Engineer: This site offers a binder the edge of a β-strand, with backbone groups to hydrogen-bond, beside a helix carrying both greasy and polar side chains. How does a 76-residue minibinder satisfy both? The target is a nuclear transport factor 2 family protein from Rhodospirillales.

Target sequence: MQNQAADVAGVQACIRAYLDGLYKGDTDLLFKTAFHPDARMNAADVGGERIHWTMAEFEKVILERGSPEAAGYPRKERIVSIDFAGPDTANVKVEVLVGLRDFTDLLACIRIDGGWKIIAKTYCLTREFATKEDVLAAVA

Starting binder: MKFEDGQDVVIAPDPDDPGIYFLILFYDDGSAKVYFMDAEELKKVFKEQSKNYNVVFEDPGEEDLDVIDFILKEKN

Computed backbone of the complex, before any changes:
């Protein structure tokens, strides 16, 4: 049973900060705890738009949109899998609801200075609801 | 999914998500893959495997004994 020291708990803590940060609009959780400051966020097509953001650009978006929590949206997310390439390198697949939209995230994570950080987010829109009522019904 | 011959496997309940388990597959090159599954998904995975694997259960509680018993039965 050698090589069973995969740091699942450490990766989970990083991803929890990311998910809590998204739901609450909490920029400290997102940009001081979850993301590395040099991270990039990319999607090929979200609503007809290519996403290619720095963390500063993403933070501006978070501050302008307001939080899903404050807007009364429900919360639904899960970590689907973690693929450890080694003790300090992982890809994490996450499904997350943000407001009216379901996304699937591929989060490249590194462990530096004893902590895990997201260094890249590549994601896609997987479902879009028409109304908050539709989202509430789907989550219930 | 399909385990490799002699696959080392760890199963543990997710303390953050009741009813969900880590299924951790360790590979010879030092990599590992973690899946998050409920009990029924775990049962399905283990029904599909040959018996050539090594499984360890970490930190189970009483609520986990049914799926553990199922998996041990499938291995035998």
């Amino acid at each position: 049973m050698q090589n069973q020291a995969a740091d699942v708990a450490g990766v989970q803590a990083c991803i929890r900060a990311y998910l809590d940060g998204l739901y609450k609009g909490d920029t400290d959780l997102l940009f001081k705890t979850a993301f590395h400051p040099d991270a990039r966020m990319n999607a090929a097509d979200v609503g007809g738009e290519r996403i290619h953001w720095t963390m500063a650009e993403f933070e501006k978006v978070i501050l302008e949109r307001g939080s899903p929590e404050a807007a009364g949206y429900p919360r639904k997310e899960r970590i689907v899998s973690i693929d450890f390439a080694g003790p300090d390198t992982a890809n994490v697949k996450v499904e997350v609801l943000v407001g009216l939209r379901d996304f699937t995230d591929l989060l490249a994570c590194i462990r530096i200075d004893g902590g895990w950080k997201i260094i890249a987010k590549t994601y896609c829109l997987t479902r879009e609801f028409a109304t908050k009522e539709d989202v509430l019904a789907a989550v219930a | 999914m399909k385990f490799e011959d002699g696959q080392d496997v760890v199963i543990a309940p997710d303390p953050d998500d009741p009813g969900i388990y880590f299924l951790i597959l360790f590979y010879d090159d030092g990599s590992a893959k973690v899946y998050f599954m409920d009990a029924e998904e775990l049962k399905k995975v283990f029904k599909e495997q040959s018996k050539n694997y090594n499984v360890v259960f970490e930190d189970p509680g009483e609520e986990d004994l049914d799926v553990i018993d199922f998996i041990l039965k499938e291995k035998n």

Analyst: All the structures and binding changes here are computed, with none measured in the lab. Initially, the binder's third strand pairs with the target's edge strand, Ala32 to Phe84 and Val34 to Ile82. Binder Val34 and Phe36 also reach toward the target's helix, at Val8 and Gln12 respectively, while the binder's loop residues Asp14 and Asp16 make polar contacts there.

Engineer: Take F22Q. Phe22, in the binder's second strand, rests against the target's Val8 and Gln12. What is the binding consequence?

Analyst: Predicted binding is enhanced, and this mutant becomes the running best. Gln22 only grazes the same residues. A polar amide may suit the neighbourhood of Gln12 better than a ring, though the contacts alone don't explain the gain.

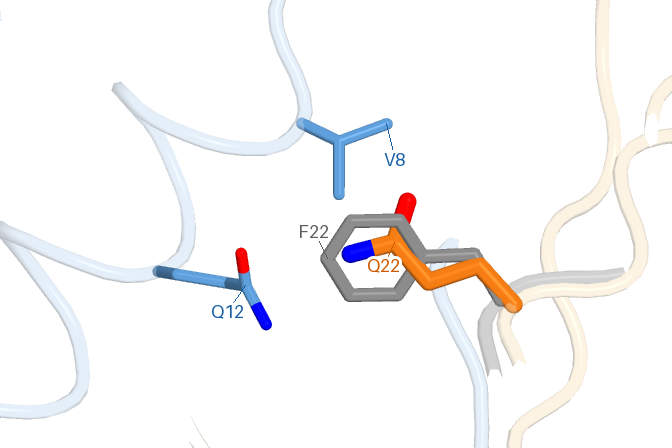
F22Q beside target Val8 and Gln12, with the old side chain gray, the new one orange and target residues blue. Here and below, any dashes link polar atoms that lie close in one sampled model; the text goes by what most predictions agree on, which may be fewer bonds.

Engineer: Next is D8E+D16E+A32D+V34D. Binder Asp8 brushes target Gln4, Asp16 forms a salt bridge with target Arg16, and Ala32 and Val34 pair with the edge strand. Is it an improvement?

Analyst: No, a large predicted step backward, with no reliable pose. Carboxylates against the target's hydrophobic Ile82 and Phe84 would be costly to strip of water, but no single mutation can be blamed.

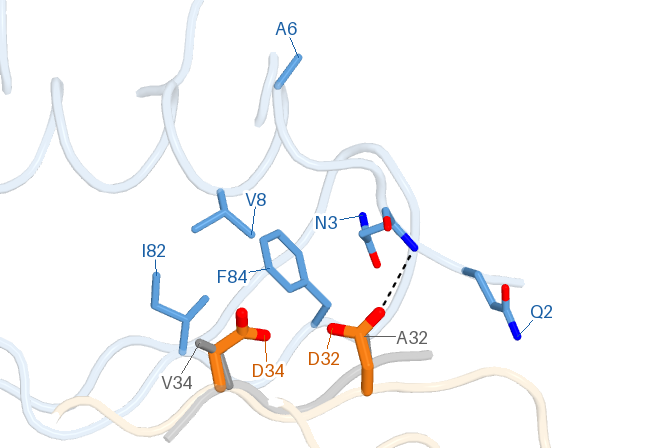
V34D and A32D with target residues including Val8, Ile82 and Phe84.

Engineer: Would S31N+A39E+K47D+G61D strengthen the grip? The binder's loop residue Ser31 lies against target Ala85, and the others make no lasting contact.

Analyst: No, the modelled grip weakens. Asn31 still meets Ala85, but binder Phe36 loses target Ser81. The added acids might disturb the binder's own helix or loop, though the cause is unclear.

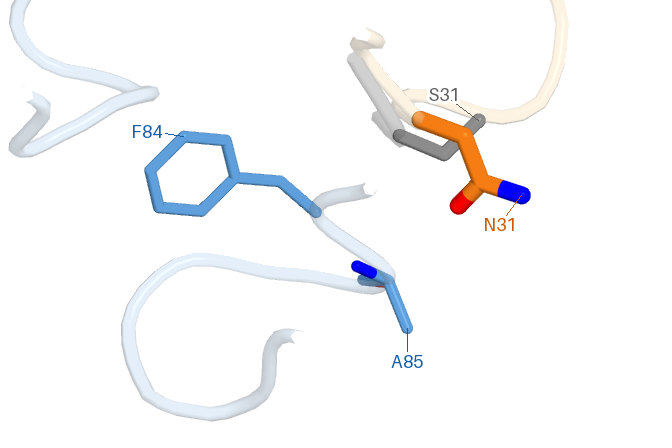
S31N near target Phe84 and Ala85.

Engineer: In D8S+D16T+Q22M+D28W, binder Asp8 and Gln22 start with light contacts, Asp16 with its salt bridge, and Asp28 with a backbone hydrogen bond to target Gln2. What happens to binding?

Analyst: It is predicted to be essentially unaltered, so the running best stays. The salt bridge and hydrogen bond go, Met22 skims target Val8, and binder Phe26 picks up target Met1. Those polar links seem dispensable, unless the other changes compensate.

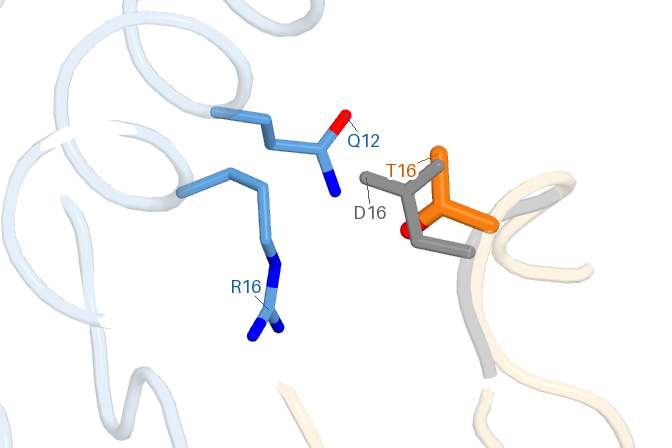
D16T with target Gln12 and Arg16.

Engineer: Phe26, in the binder's second strand, leans on the target's Gln4 and Ala6. Does F26Q improve on the running best?

Analyst: No, the two are predicted to be roughly equal. Gln26 has no persistent target contact, which suggests the ring contributes little at this rim of the site.

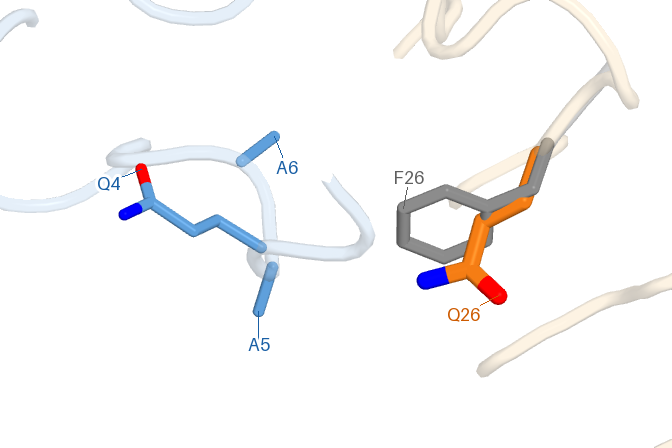
F26Q near target Gln4, Ala5 and Ala6.

Engineer: Would D14M+D16E+F26T+F36K tighten the hold? Besides the binder's Asp16 and Phe26, it replaces Asp14, hydrogen-bonded to target Gln12, and Phe36, nestled against target Gln12, Ile79, Ser81 and Ile82.

Analyst: No, the predicted hold is far weaker, and no dependable pose emerges. Losing the hydrogen bond and putting a charge among isoleucines are both plausible causes, which this mutant cannot separate.

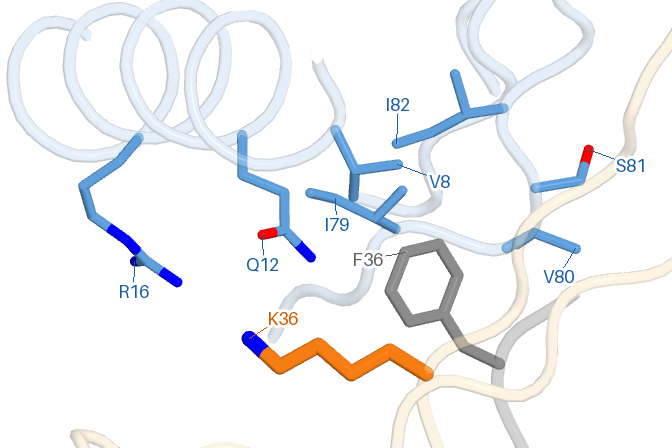
F36K with target residues including Gln12, Ile79 and Ile82.

Engineer: Binder Val34 shares backbone hydrogen bonding with target Ile82 and presses on Ile82 and Phe84. How does V34P affect binding?

Analyst: Predicted binding is sharply reduced, without a credible pose. Proline has no backbone NH to donate and fits poorly within a strand, so it probably disrupts the pairing.

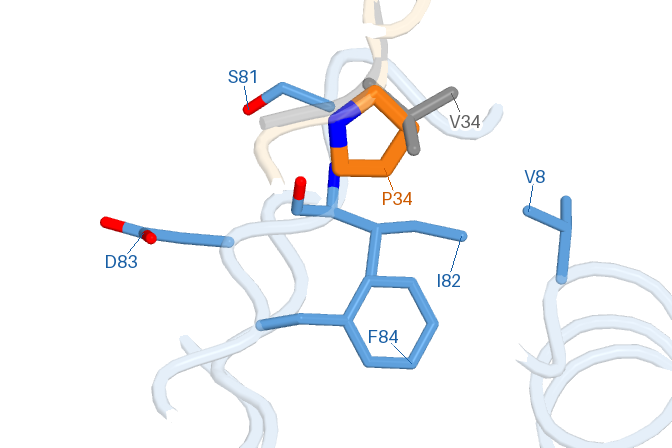
V34P laid onto the earlier design's pose, with target Val8, Ile82 and Phe84.

Engineer: D16Y+K33W+V34N+F36Y changes the binder's salt-bridging Asp16, its Lys33, which lies against target Asp83, and its Val34 and Phe36, both touching target Ile82. Is this better?

Analyst: No, it is predicted to be far worse, and the complex has no trustworthy arrangement. Adding polar groups at 34 and 36 may spoil the hydrophobic contact, although the new rings at 16 and 33 could also matter.

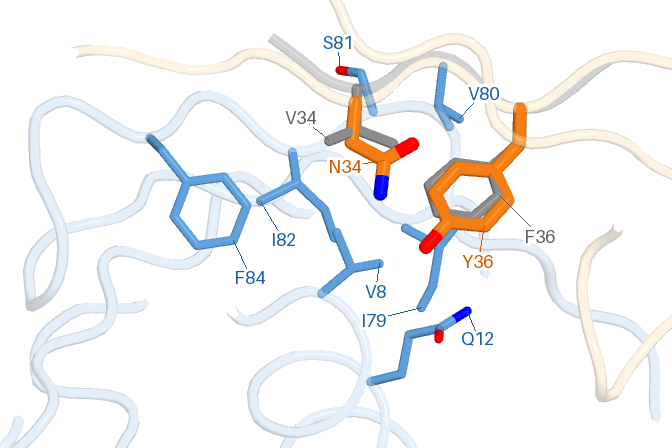
F36Y and V34N laid onto the earlier design's pose, with target Val8, Ile79, Ile82 and Phe84.

Engineer: Would F26T+D28G+A32L+K33R strengthen binding? Binder Phe26 and Asp28 touch the target's N-terminal stretch, Ala32 its Phe84, and Lys33 its Asp83.

Analyst: No, modelled binding stays roughly where it was. Leu32 keeps the backbone pairing and reaches target Gln4, and Arg33 forms a salt bridge with Asp83. However, positions 26 and 28 disengage and binder Val34 loses its packing against target Ile82, so gains and losses may cancel.

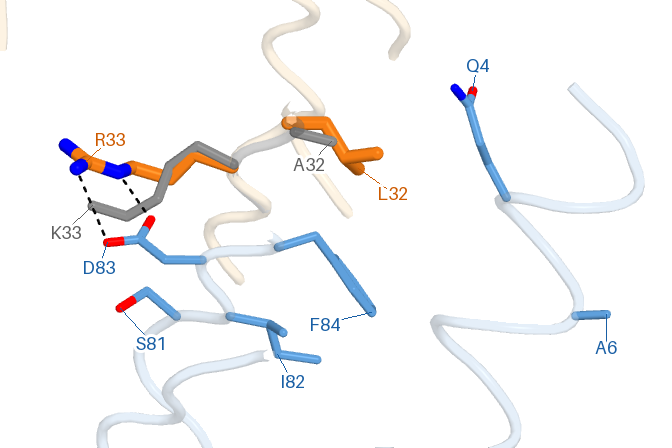
A32L and K33R with target residues including Gln4, Asp83 and Phe84.

Engineer: What does V34Q do on its own, replacing the binder's valine against target Ile82 and Phe84?

Analyst: It greatly reduces predicted binding, leaving no convincing pose. Glutamine can still pair through its backbone, so the likely trouble is a longer, polar side chain in a snug hydrophobic spot.

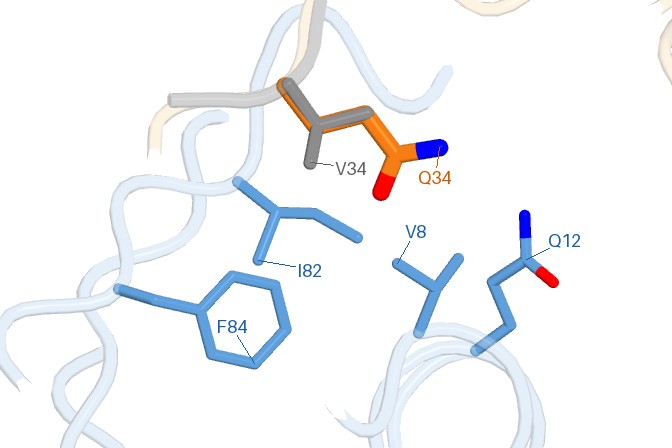
V34Q with target Val8, Gln12, Ile82 and Phe84.

Engineer: Binder Asp14 hydrogen-bonds to target Gln12 from a loop. Is D14T an improvement?

Analyst: No, the prediction is a large step backward. Thr14 hardly reaches Gln12, and binder Phe36 trades target Ser81 for Val8. Threonine's hydroxyl apparently cannot stand in for the carboxylate as a partner for the glutamine amide.

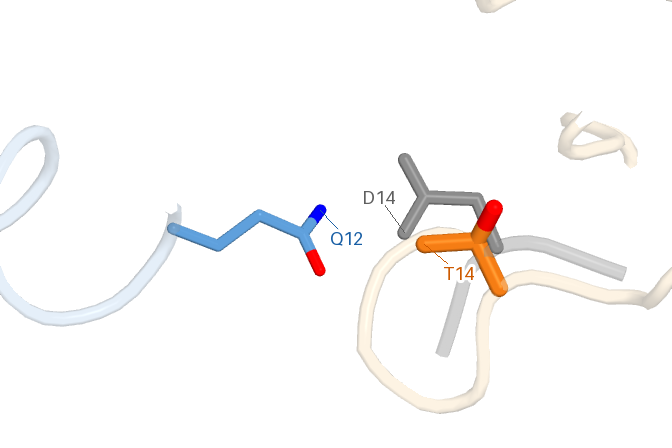
D14T beside target Gln12.

Engineer: Would I24F+G30Y+S31R+S50N firm up the grip? Binder Ile24 just brushes target Val8, Gly30 skims target Gln2, Ala85 and Gly86, Ser31 rests on Ala85, and Ser50 has no steady contact.

Analyst: Yes, it strengthens predicted binding and becomes the running best. Phe24 now packs against Val8, as does binder Val34. Tyr30 covers Gly86, Arg31 stays on Ala85, and Asn50 remains unengaged. Some packing on the target's Ser81, Ile82 and Phe84 is lost. The larger rings plausibly fill spare room, but the credit belongs to the set.

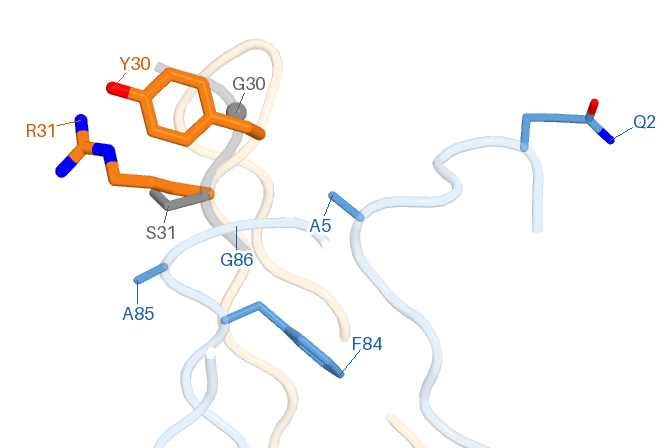
G30Y and S31R with target residues including Phe84, Ala85 and Gly86.

Engineer: On that new background, binder Val34 touches target Val8 and Phe84 and still pairs with Ile82. What is the consequence of V34M?

Analyst: Much reduced binding is predicted. Met34 retains the pairing and contacts Val8 and Ile82, but not Phe84, and binder Asp14 loses its hydrogen bond to target Gln12. Hydrophobicity alone seems insufficient, and valine's compact, strand-favoring shape probably matters.

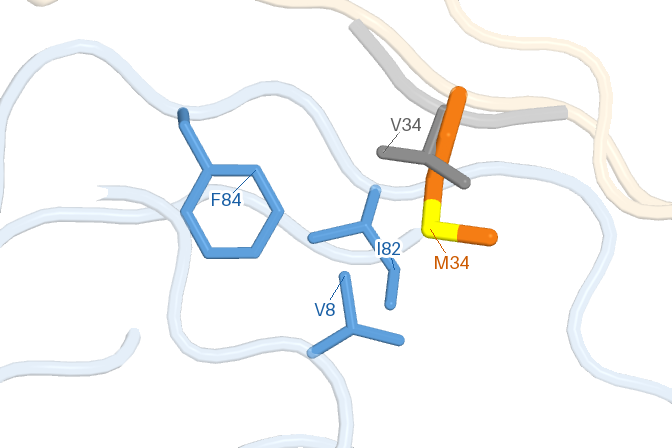
V34M among target Val8, Ile82 and Phe84.

Engineer: The binder's loop residue Asp28 now only grazes target Asn3. Does D28S beat the running best?

Analyst: No, they come out about equal in the predictions. Ser28 makes no lasting contact, consistent with a peripheral position.

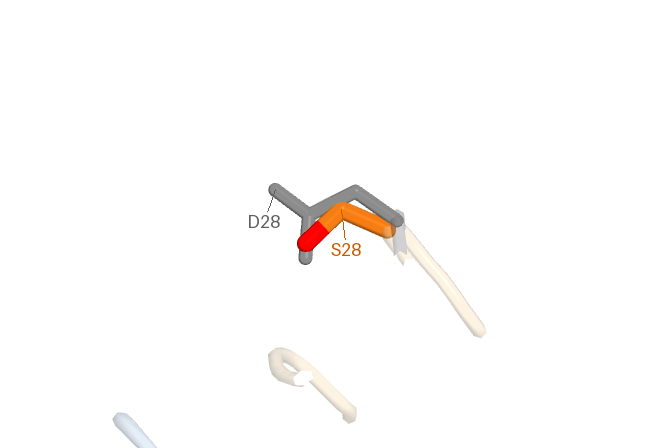
D28S, with no target residue close enough to be drawn.

Engineer: Would Y30H+A32Y+V34A+E41L strengthen the hold? Binder Tyr30 covers target Gly86, Ala32 pairs with Phe84, Val34 sits against Val8 and Phe84, and the helical Glu41 brushes target Arg78.

Analyst: No, the computed hold weakens. His30 gains a backbone hydrogen bond with Gly86 and touches target Pro87, while Tyr32 hydrogen-bonds to target Asp7. Leu41 makes no steady contact, and Ala34 keeps only its backbone pairing. The lost valine packing may outweigh the additions, though this mutant doesn't isolate it.

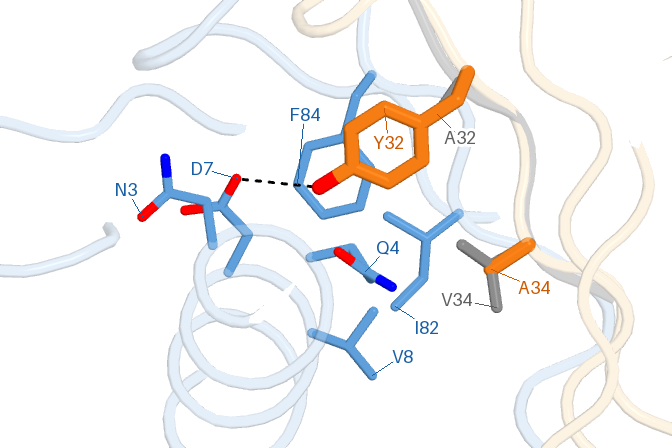
A32Y and V34A with target residues including Asp7, Val8 and Phe84.

Engineer: Binder Gln22 lightly touches target Val8 and Gln12. How does binding respond to Q22N?

Analyst: It falls steeply in the prediction. Asn22, one methylene shorter, grazes Val8 but misses Gln12. Methionine also missed Gln12 and was tolerated in a combined mutant, so that contact is a poor explanation. Side-chain length, or asparagine's weaker preference for strands, may matter more.

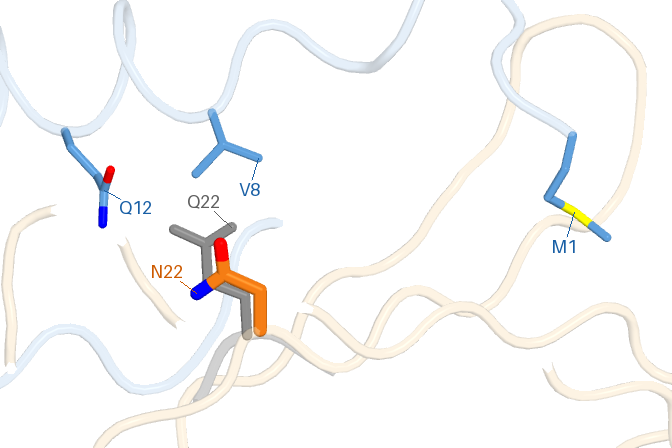
Q22N with target Met1, Val8 and Gln12.

Engineer: Glu58, in the binder's fourth strand, hydrogen-bonds to the backbone of target Met1. Is E58A an improvement?

Analyst: No, it is predicted to be roughly level. The bond disappears and binder Val34 loses target Val8, while binder Val10 and Phe26 settle against Met1. The target's terminus is probably flexible enough to accept different partners.

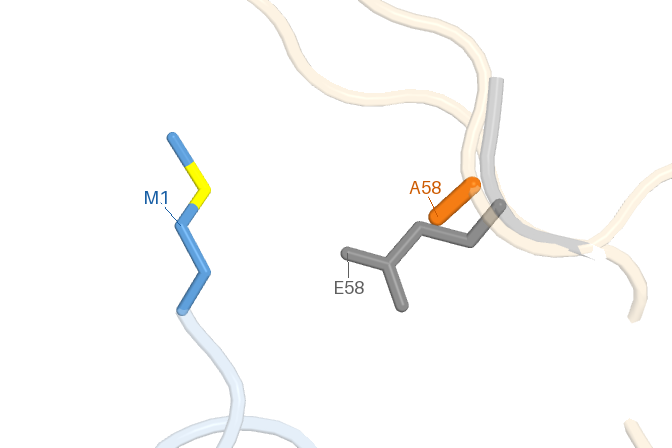
E58A beside target Met1.

Engineer: In the running best, binder Asp16 has only a glancing contact with target Gln12. Would D16W strengthen the grip?

Analyst: No, the predicted grip is far weaker, even though Trp16 lies against target Arg16 and binder Gln22 gains a hydrogen bond to Gln12. These contacts don't account for the drop. Since threonine was tolerated here in combination, a bulky ring may distort the loop.

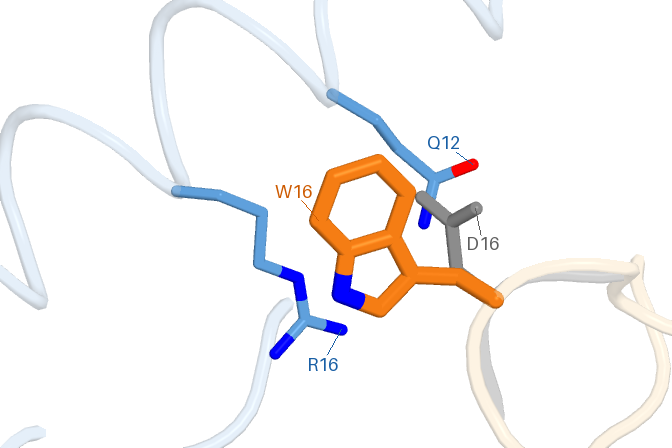
D16W with target Gln12 and Arg16.

Engineer: Binder Phe36 now contacts target Val8, Gln12, Ile79 and Ile82, and pairs through its backbone with Val80. What does F36Y mean for binding?

Analyst: A large predicted reduction. The pose shifts, with Tyr36 against target Arg78 and hydrogen-bonded to the backbone of Ile79. Binder Asp14 loses its bond to Gln12, and Val34 leaves Val8. The added hydroxyl probably cannot fit where the phenyl ring sat.

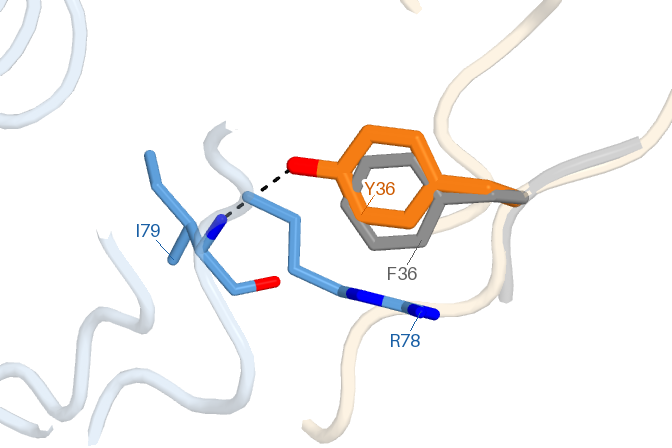
F36Y with target Arg78 and Ile79, the old binder laid onto the new pose.

Engineer: Which design is best overall?

Analyst: The one carrying F22Q and I24F+G30Y+S31R+S50N. It is predicted to bind far better than the start, with a confidently modelled interface.

Final binder: MKFEDGQDVVIAPDPDDPGIYQLFLFYDDYRAKVYFMDAEELKKVFKEQNKNYNVVFEDPGEEDLDVIDFILKEKN

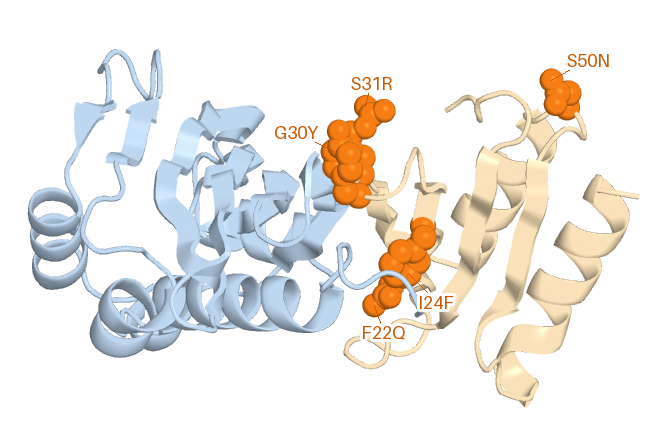
The whole final complex, with the target pale blue, the binder pale orange and side chains that differ from the start as orange spheres.

Engineer: So what does this target want from a binder?

Analyst: The predictions favor a strand that pairs through binder positions 32, 34 and 36 with the target's Phe84, Ile82 and Val80. They favor compact, branched valine at 34 and an unsubstituted phenyl ring at 36, facing the hydrophobic surface around target Val8 and Ile82. Aspartate suits 14, where it hydrogen-bonds to target Gln12, and glutamine suits 22. Phe24 against target Val8 and Tyr30 over Gly86 are favored as part of a set with Arg31 and Asn50.

Binder positions 26, 28 and 58 look forgiving, and extra contacts do not by themselves raise predicted affinity. The predictions argue against proline, polar or longer side chains at 34, tyrosine at 36, threonine at 14, asparagine at 22 and tryptophan at 16.